Shaping a nanobody against a stress-response A/B barrel protein

A glutamate on a helix is the most distinctive residue of this site, an acidic group beside a stretch of largely nonpolar surface. The target is a stress-response A/B barrel domain-containing protein from Nautiliaceae, and the binder is a nanobody. All structures and binding effects here are computed estimates that only experiments could confirm.

Target sequence: MIKHVVIFKTQKNAPLNEFKKRIEDLKIYIKEIKSIEVGIDIRFDKNPSDFCVITKVENIKDLEIYATHPKHLEVIEFIKPYIKERCVVDYEK

Starting nanobody: DVQLVESGGGLVQPGGSLRLSCAASESFLSKDFMAWYRQGPGEQRELVAVIDTRGFTNYADSVKGRFTISRDNAKNMVYLLMSNLRPEDTAVYYCNRVWYTPWGQGTQVTVSS

Modelled complex:
Amino acid sequence: MIKHVVIFKTQKNAPLNEFKKRIEDLKIYIKEIKSIEVGIDIRFDKNPSDFCVITKVENIKDLEIYATHPKHLEVIEFIKPYIKERCVVDYEK
Amino acid sequence: DVQLVESGGGLVQPGGSLRLSCAASESFLSKDFMAWYRQGPGEQRELVAVIDTRGFTNYADSVKGRFTISRDNAKNMVYLLMSNLRPEDTAVYYCNRVWYTPWGQGTQVTVSS
Repeated sequence: MIKHVVIFKTQKNAPLNEFKKRIEDLKIYIKEIKSIEVGIDIRFDKNPSDFCVITKVENIKDLEIYATHPKHLEVIEFIKPYIKERCVVDYEK
Repeated sequence: DVQLVESGGGLVQPGGSLRLSCAASESFLSKDFMAWYRQGPGEQRELVAVIDTRGFTNYADSVKGRFTISRDNAKNMVYLLMSNLRPEDTAVYYCNRVWYTPWGQGTQVTVSS
């Protein structure tokens, strides 16, 4: 199993709840997603990010299918005007 | 910053073929997912094809089997080979890095009798 974890900093006007709904709905369209979760920051520590996406897939091939999936890229088009920073880590679980 | 310039569009008959080109000003293409998008009259811009850093490709259902995305990293080029064109393929076609927000001017493809 692979965990794909992405952390985003956004512009202040980003509609984070709308991002959460559209990103989590990707599970409906992309069978390779074992689980997908969006977390919105609640603590506001020193230098916080705004939201994260945690996606679980079977293997590296399925990660590539997810990453290039047309439905996923539609969501990217929606969110990317609001994104200031994007950091990613992929690891085996 | 890197600039991407689309070319190769034109007027073509239904069933015809075109090859679109996307030239980069710097040799960075091997490190980025590259994609072709299109925007038809009165429509939202939609993904057409994507190629990742290892050459894995994916396509919108509407073009699967007819369009082929490819890259030539030595020439800093990304291509879209379009075959069996239909009137509904009429659009401005854009090339971009997946996470990059600025858009080029695009290249017009018109499929008409």

Numbering is sequential along each chain, with no antibody scheme. At the start, the nanobody's CDR2 faces that glutamate, Glu64, with Arg54 forming a salt bridge and Asp52 placing a like charge nearby. In CDR3, Trp99 lies against the target's Phe8, Ile76, Ile79, Lys80 and Arg86, while framework Tyr37 hydrogen-bonds to the target's Glu77.

The first design, R54L+N58R, is predicted to bind much more weakly than the start. It gives up Arg54's salt bridge to the target's Glu64 and replaces Asn58, which hydrogen-bonds to the target's Thr68. No reliable pose emerges, so the new contacts are unknown.

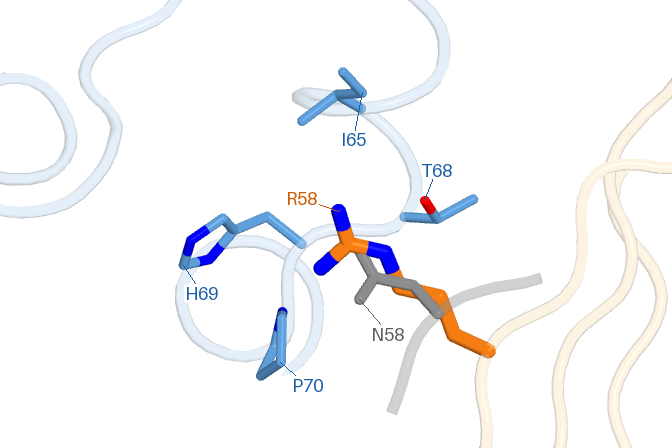
N58R beside Ile65, Thr68, His69 and Pro70, with the old side chain gray, the new one orange and target residues blue. Only one of the repeated predictions is pictured each time, with dashes for its possible hydrogen bonds; the text goes by what most predictions agree on, which may be fewer bonds.

F33V+N58R comes out behind the start in the prediction. Phe33 in CDR1 normally rests on the target's Ala67 and Thr68, and valine has less reach, but the modelled complex is too uncertain to show what happens.

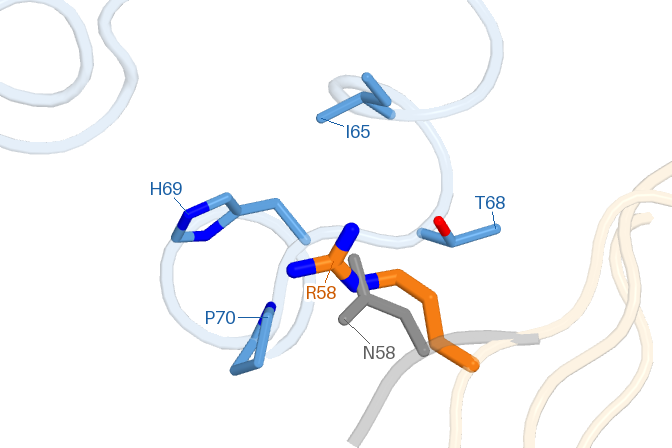
N58R with the target's Ile65, Thr68, His69 and Pro70.

For N58R+T101I, the predicted effect is strongly negative. Thr101 in CDR3 starts out against the target's Lys80, and again the placement is too doubtful to interpret. These designs all share Arg58, though none tests it alone.

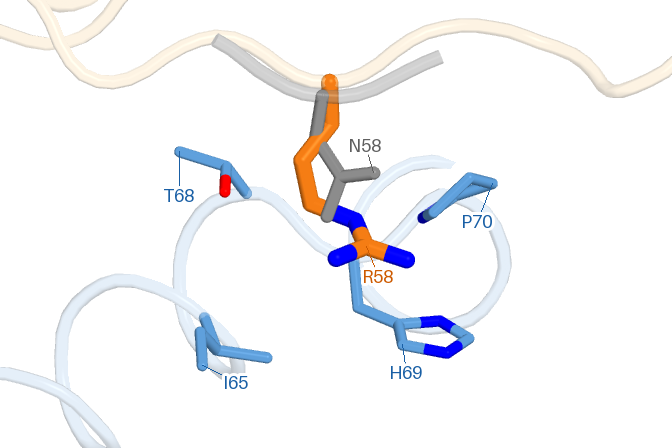
N58R near Ile65, Thr68, His69 and Pro70 of the target.

F33V+D52A is predicted to bind much more tightly and becomes the best design so far. Val33 only grazes the target's Ala67, while Ala52 sits against Glu64 where aspartate brought a competing charge. The binder's Thr53 gains hydrogen bonds to Glu64 and Arg54 reaches the target's Ile60, although Tyr37 lets go of Glu77. Relief of repulsion probably lets CDR2 settle closer, but the smaller residue at 33 may contribute too.

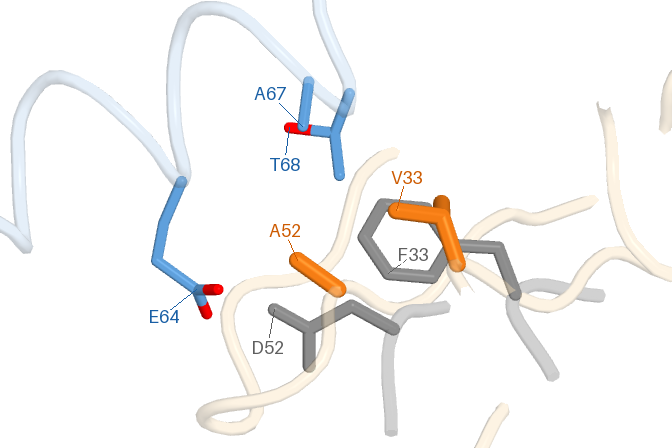
D52A and F33V with the target's Glu64, Ala67 and Thr68.

With V33I+T53H+T101H, the modelled interaction gets much weaker. Ile33 remains marginal, and His101 adds packing against the target's Lys80 and Pro81. However, His53 loses threonine's hydrogen bonds to Glu64, and Ala52 and Arg54 lose contacts too. A loosened CDR2 seems to outweigh the CDR3 gain.

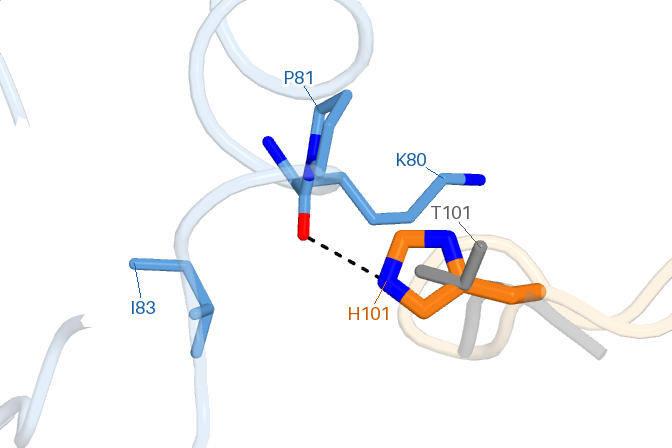
T101H beside the target's Lys80, Pro81 and Ile83.

I51L+G55K falls far behind in the prediction. The binder's Ile51 only brushes the target's Thr68, and leucine makes no lasting contact. Lys55 might seem a natural partner for Glu64, yet it never settles there, and the backbone hydrogen bonds from positions 55 and 56 disappear. Glycine may permit a turn that lysine cannot easily adopt.

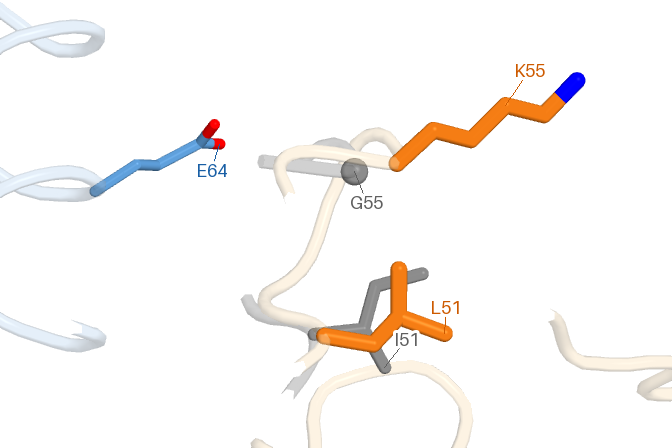
G55K and I51L with the target's Glu64.

T53K+F56R+V98R is predicted to diminish binding sharply. Arg56 makes a salt bridge to the target's Glu64, but loses phenylalanine's backbone bond and Thr68 packing, and approaches the target's Lys61. Lys53 finds no steady partner, and Arg98 comes close to the target's Arg86. The added positive charges thus meet like charges as well as the glutamate.

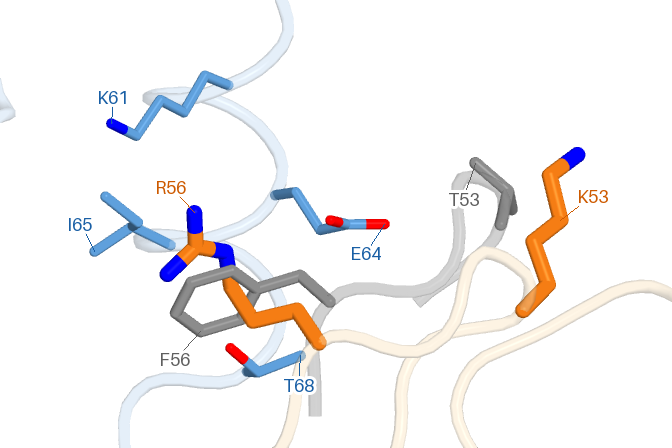
F56R and T53K among the target's Lys61, Glu64, Ile65 and Thr68.

The predicted effect of V33A+V98R is negative. Arg98 keeps valine's contacts with the target's Leu73 and Lys80, and adds Ile76 and a bond to the Ala67 backbone. Meanwhile Ala33 loses touch with the target, and Ala52 and Thr53 release Glu64, which may be the greater cost.

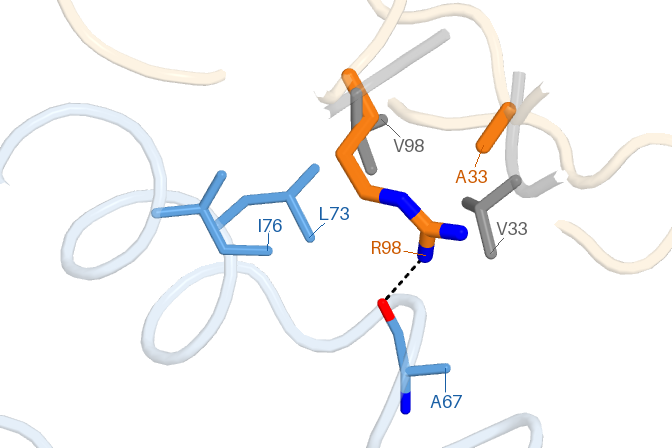
V98R and V33A with the target's Ala67, Leu73 and Ile76.

T53P+R54L is predicted to boost binding and takes over as the best design so far. Leu54 keeps arginine's packing on the target's Ile60 and Glu64 and its backbone hydrogen bond, so the positive charge looks dispensable. Pro53 gives up threonine's hydrogen bonds. The contacts do not explain the gain, though proline may stiffen the loop in a useful shape.

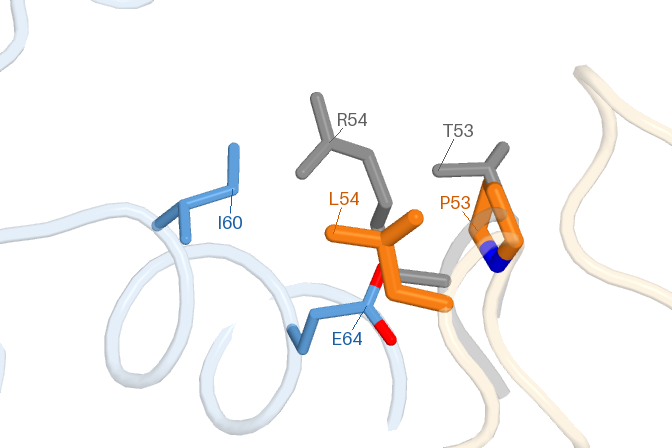
R54L and T53P beside the target's Ile60 and Glu64.

V33I+Y100H is predicted to bind more weakly. Ile33 presses more fully on the target's Ala67 than valine does, and His100 makes a backbone hydrogen bond to Lys80, which tyrosine hardly contacts. Both look helpful, so the contacts leave this loss unexplained.

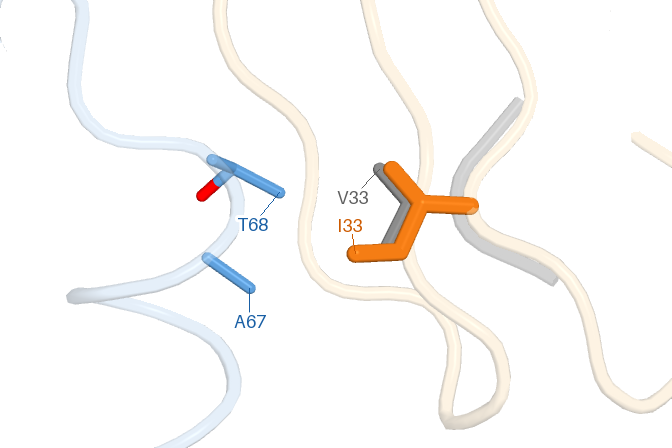
V33I with the target's Ala67 and Thr68.

The modelled interaction gets far weaker with V33T+A52L. Thr33 loses valine's light contacts. Leu52 reaches the target's Thr68 as well as Glu64, but neighboring Leu54 loses its hold on Ile60 and Glu64. The larger side chain at 52 plausibly props the loop away from the helix.

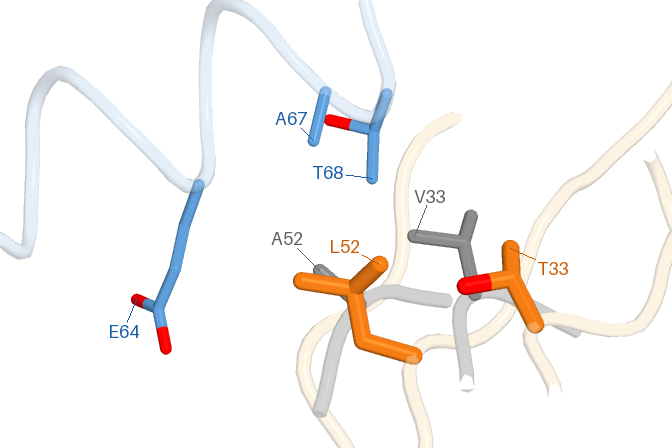
A52L and V33T near the target's Glu64, Ala67 and Thr68.

T57A+N58R+Y100H comes out ahead in the prediction and is the new best design so far. Position 57 stays out of contact, and His100 again bonds to the target's Lys80 through its backbone. Asn58 had a bond to the Thr68 backbone and lay against Pro70. Arg58 hydrogen-bonds to the backbones of Ile65 and Thr68 and to the Thr68 side chain, while lying along Thr68, His69 and Pro70. Arginine suits such a spot because it offers several hydrogen-bond donors on a long chain. Its earlier appearances all retained Asp52, so its value may depend on the surrounding loop, and the other swaps may matter here too.

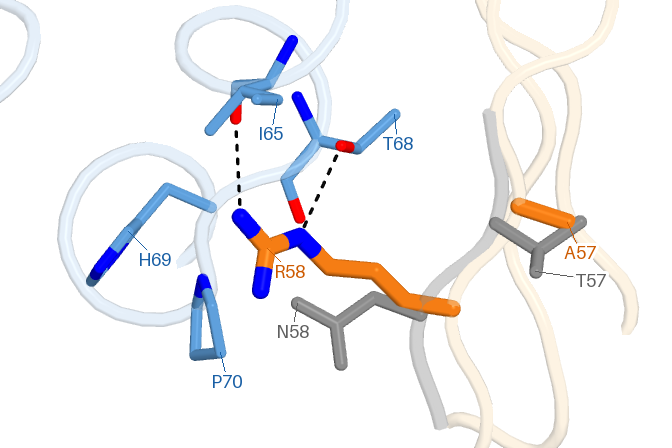
N58R and T57A with the target's Ile65, Thr68, His69 and Pro70.

V50L+A52R is predicted to bind far more weakly. The binder's Val50 rests on the target's Thr68 and Leu73, and Ala52 on Glu64. Enlarging both may crowd the interface, but no dependable pose is available to check.

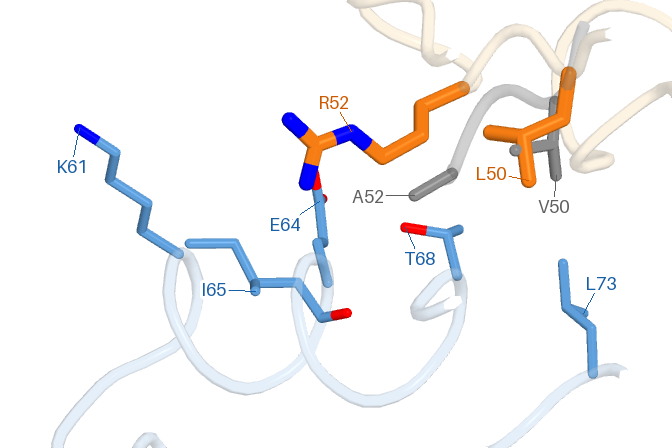
A52R and V50L among the target's Lys61, Glu64, Ile65, Thr68 and Leu73.

V50P+T101D is predicted to diminish binding. Pro50 retains valine's contacts with the target's Thr68 and Leu73, and Asp101 lies against Lys80 without forming a salt bridge. The contacts show no clear cause, although proline could strain the strand leading into CDR2.

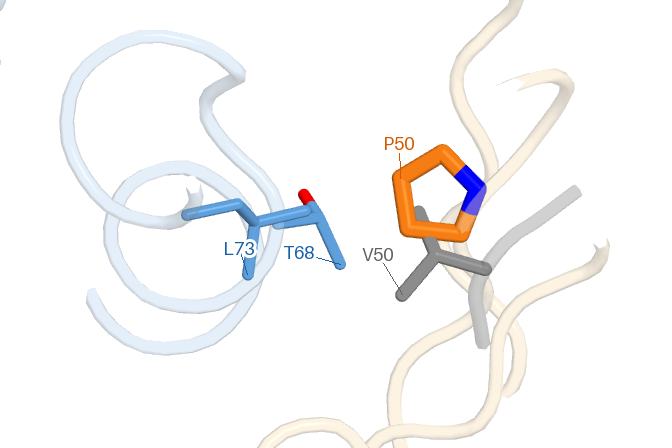
V50P beside the target's Thr68 and Leu73.

F56M+R58L lands far behind in the prediction. Met56 still meets the target's Glu64 and Ile65 but loses Thr68, which the aromatic ring covers. Leu58 touches only Thr68, and its side chain cannot replace arginine's hydrogen bonds. Both swaps thin out the same patch.

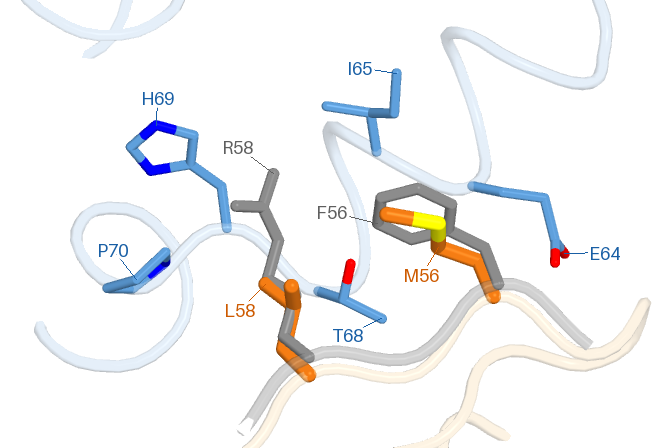
F56M and R58L with the target's Glu64, Ile65, Thr68, His69 and Pro70.

For A52S+L54R, the predicted effect is negative. Ser52 adds a hydrogen bond to the target's Glu64, and Arg54 adds contact with Ile60, but Phe56 loses its backbone bond to Glu64. A new side-chain bond apparently need not compensate for disturbing the loop's backbone.

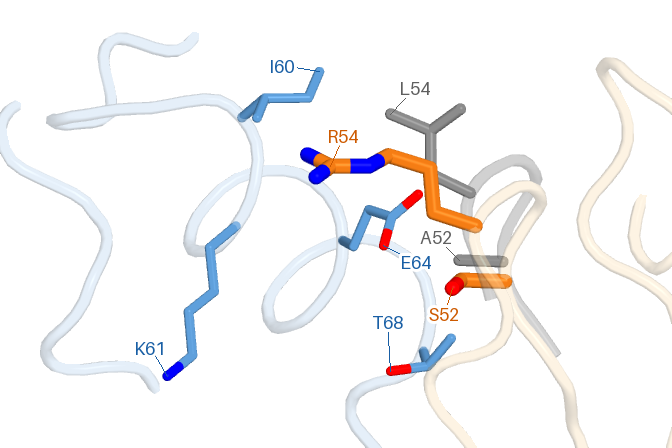
L54R and A52S near the target's Ile60, Lys61, Glu64 and Thr68.

With A52F+G55S, the modelled interaction gets much weaker. The pair puts a large ring where alanine meets the target's Glu64 and replaces the glycine whose backbone bonds to it. Either could distort CDR2, but the pose is too uncertain to say.

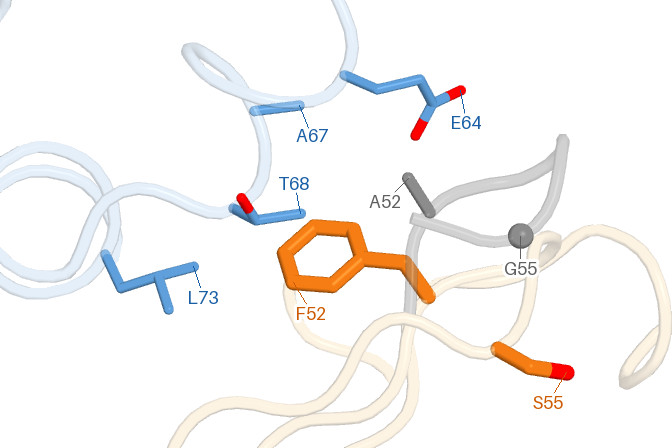
A52F and G55S with the target's Glu64, Ala67, Thr68 and Leu73.

L29I+T101I is predicted to bind more tightly and becomes the best design so far. Position 29 in CDR1 has no stable target contact before or after. Ile101 lies against the target's Lys80, which threonine only skims. Isoleucine probably suits the lysine's hydrocarbon stem, though an indirect effect of Ile29 remains possible.

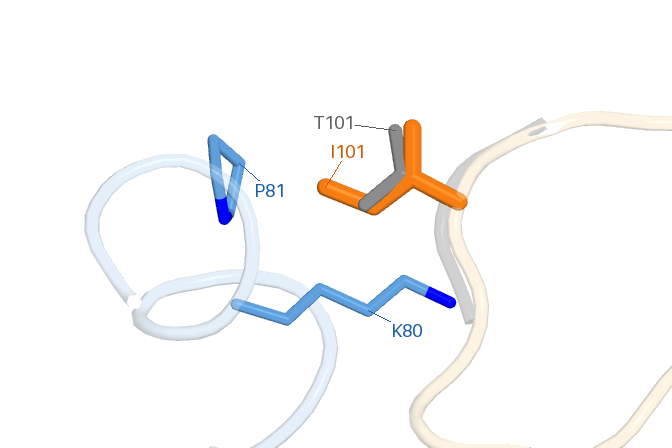
T101I beside the target's Lys80 and Pro81.

R58P+I101Q is predicted to diminish binding greatly. Gln101 still contacts the target's Lys80, but Pro58 keeps only packing on Thr68 and loses all of arginine's hydrogen bonds. New contacts elsewhere, including one from the binder's Asn96 to Lys80, apparently fail to make up for that.

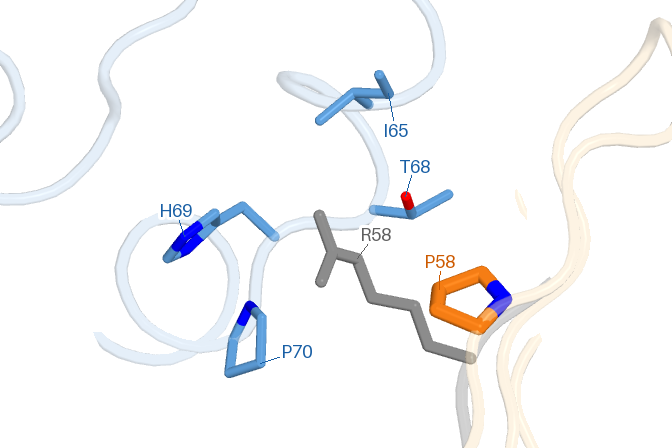
R58P with the target's Ile65, Thr68, His69 and Pro70.

The best design overall carries L29I+F33V+D52A+T53P+R54L+T57A+N58R+Y100H+T101I. It has a confidently modelled interface and is predicted to bind much more tightly than the start.

Final nanobody: DVQLVESGGGLVQPGGSLRLSCAASESFISKDVMAWYRQGPGEQRELVAVIAPLGFARYADSVKGRFTISRDNAKNMVYLLMSNLRPEDTAVYYCNRVWHIPWGQGTQVTVSS

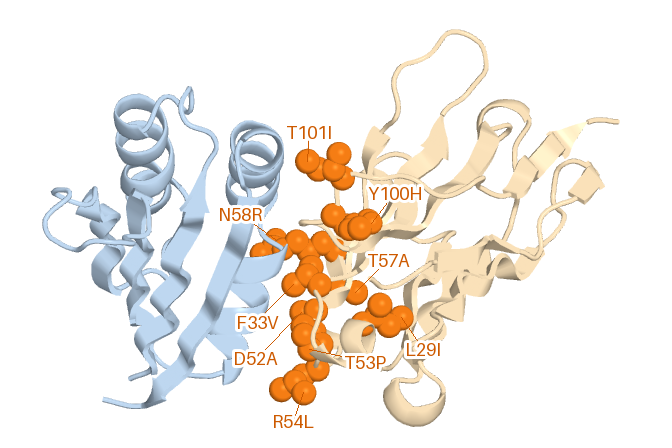
The final complex, with the target pale blue, the binder pale orange and side chains that differ from the start as orange spheres.

The predictions favor a binder that fits closely around the target's Glu64 using backbone hydrogen bonds, here from Leu54, Gly55 and Phe56. That loop does best with a small uncharged alanine at 52, proline and leucine at 53 and 54, and glycine at 55. Along the target's Ile65 to Pro70, the favored partners are an aromatic ring at 56 and, once CDR2 is reshaped, arginine at 58. Valines at 50 and 98 cover the target's Leu73. In CDR3, Trp99, which is never varied, fills the patch around Phe8, Ile76 and Ile79, while Lys80 takes backbone bonds from 98 and 100 and nonpolar packing from 101.

The predictions disfavor acid or bulk at 52, replacing Gly55, removing Arg58's hydrogen bonds, and crowding positive charges near the target's Lys61 and Arg86. Regaining the framework contact with Glu77 repeatedly accompanies weaker predicted binding when CDR2 loosens. Since the swaps all come in groups, these preferences are inferences, most firmly supported for keeping CDR2 seated on Glu64.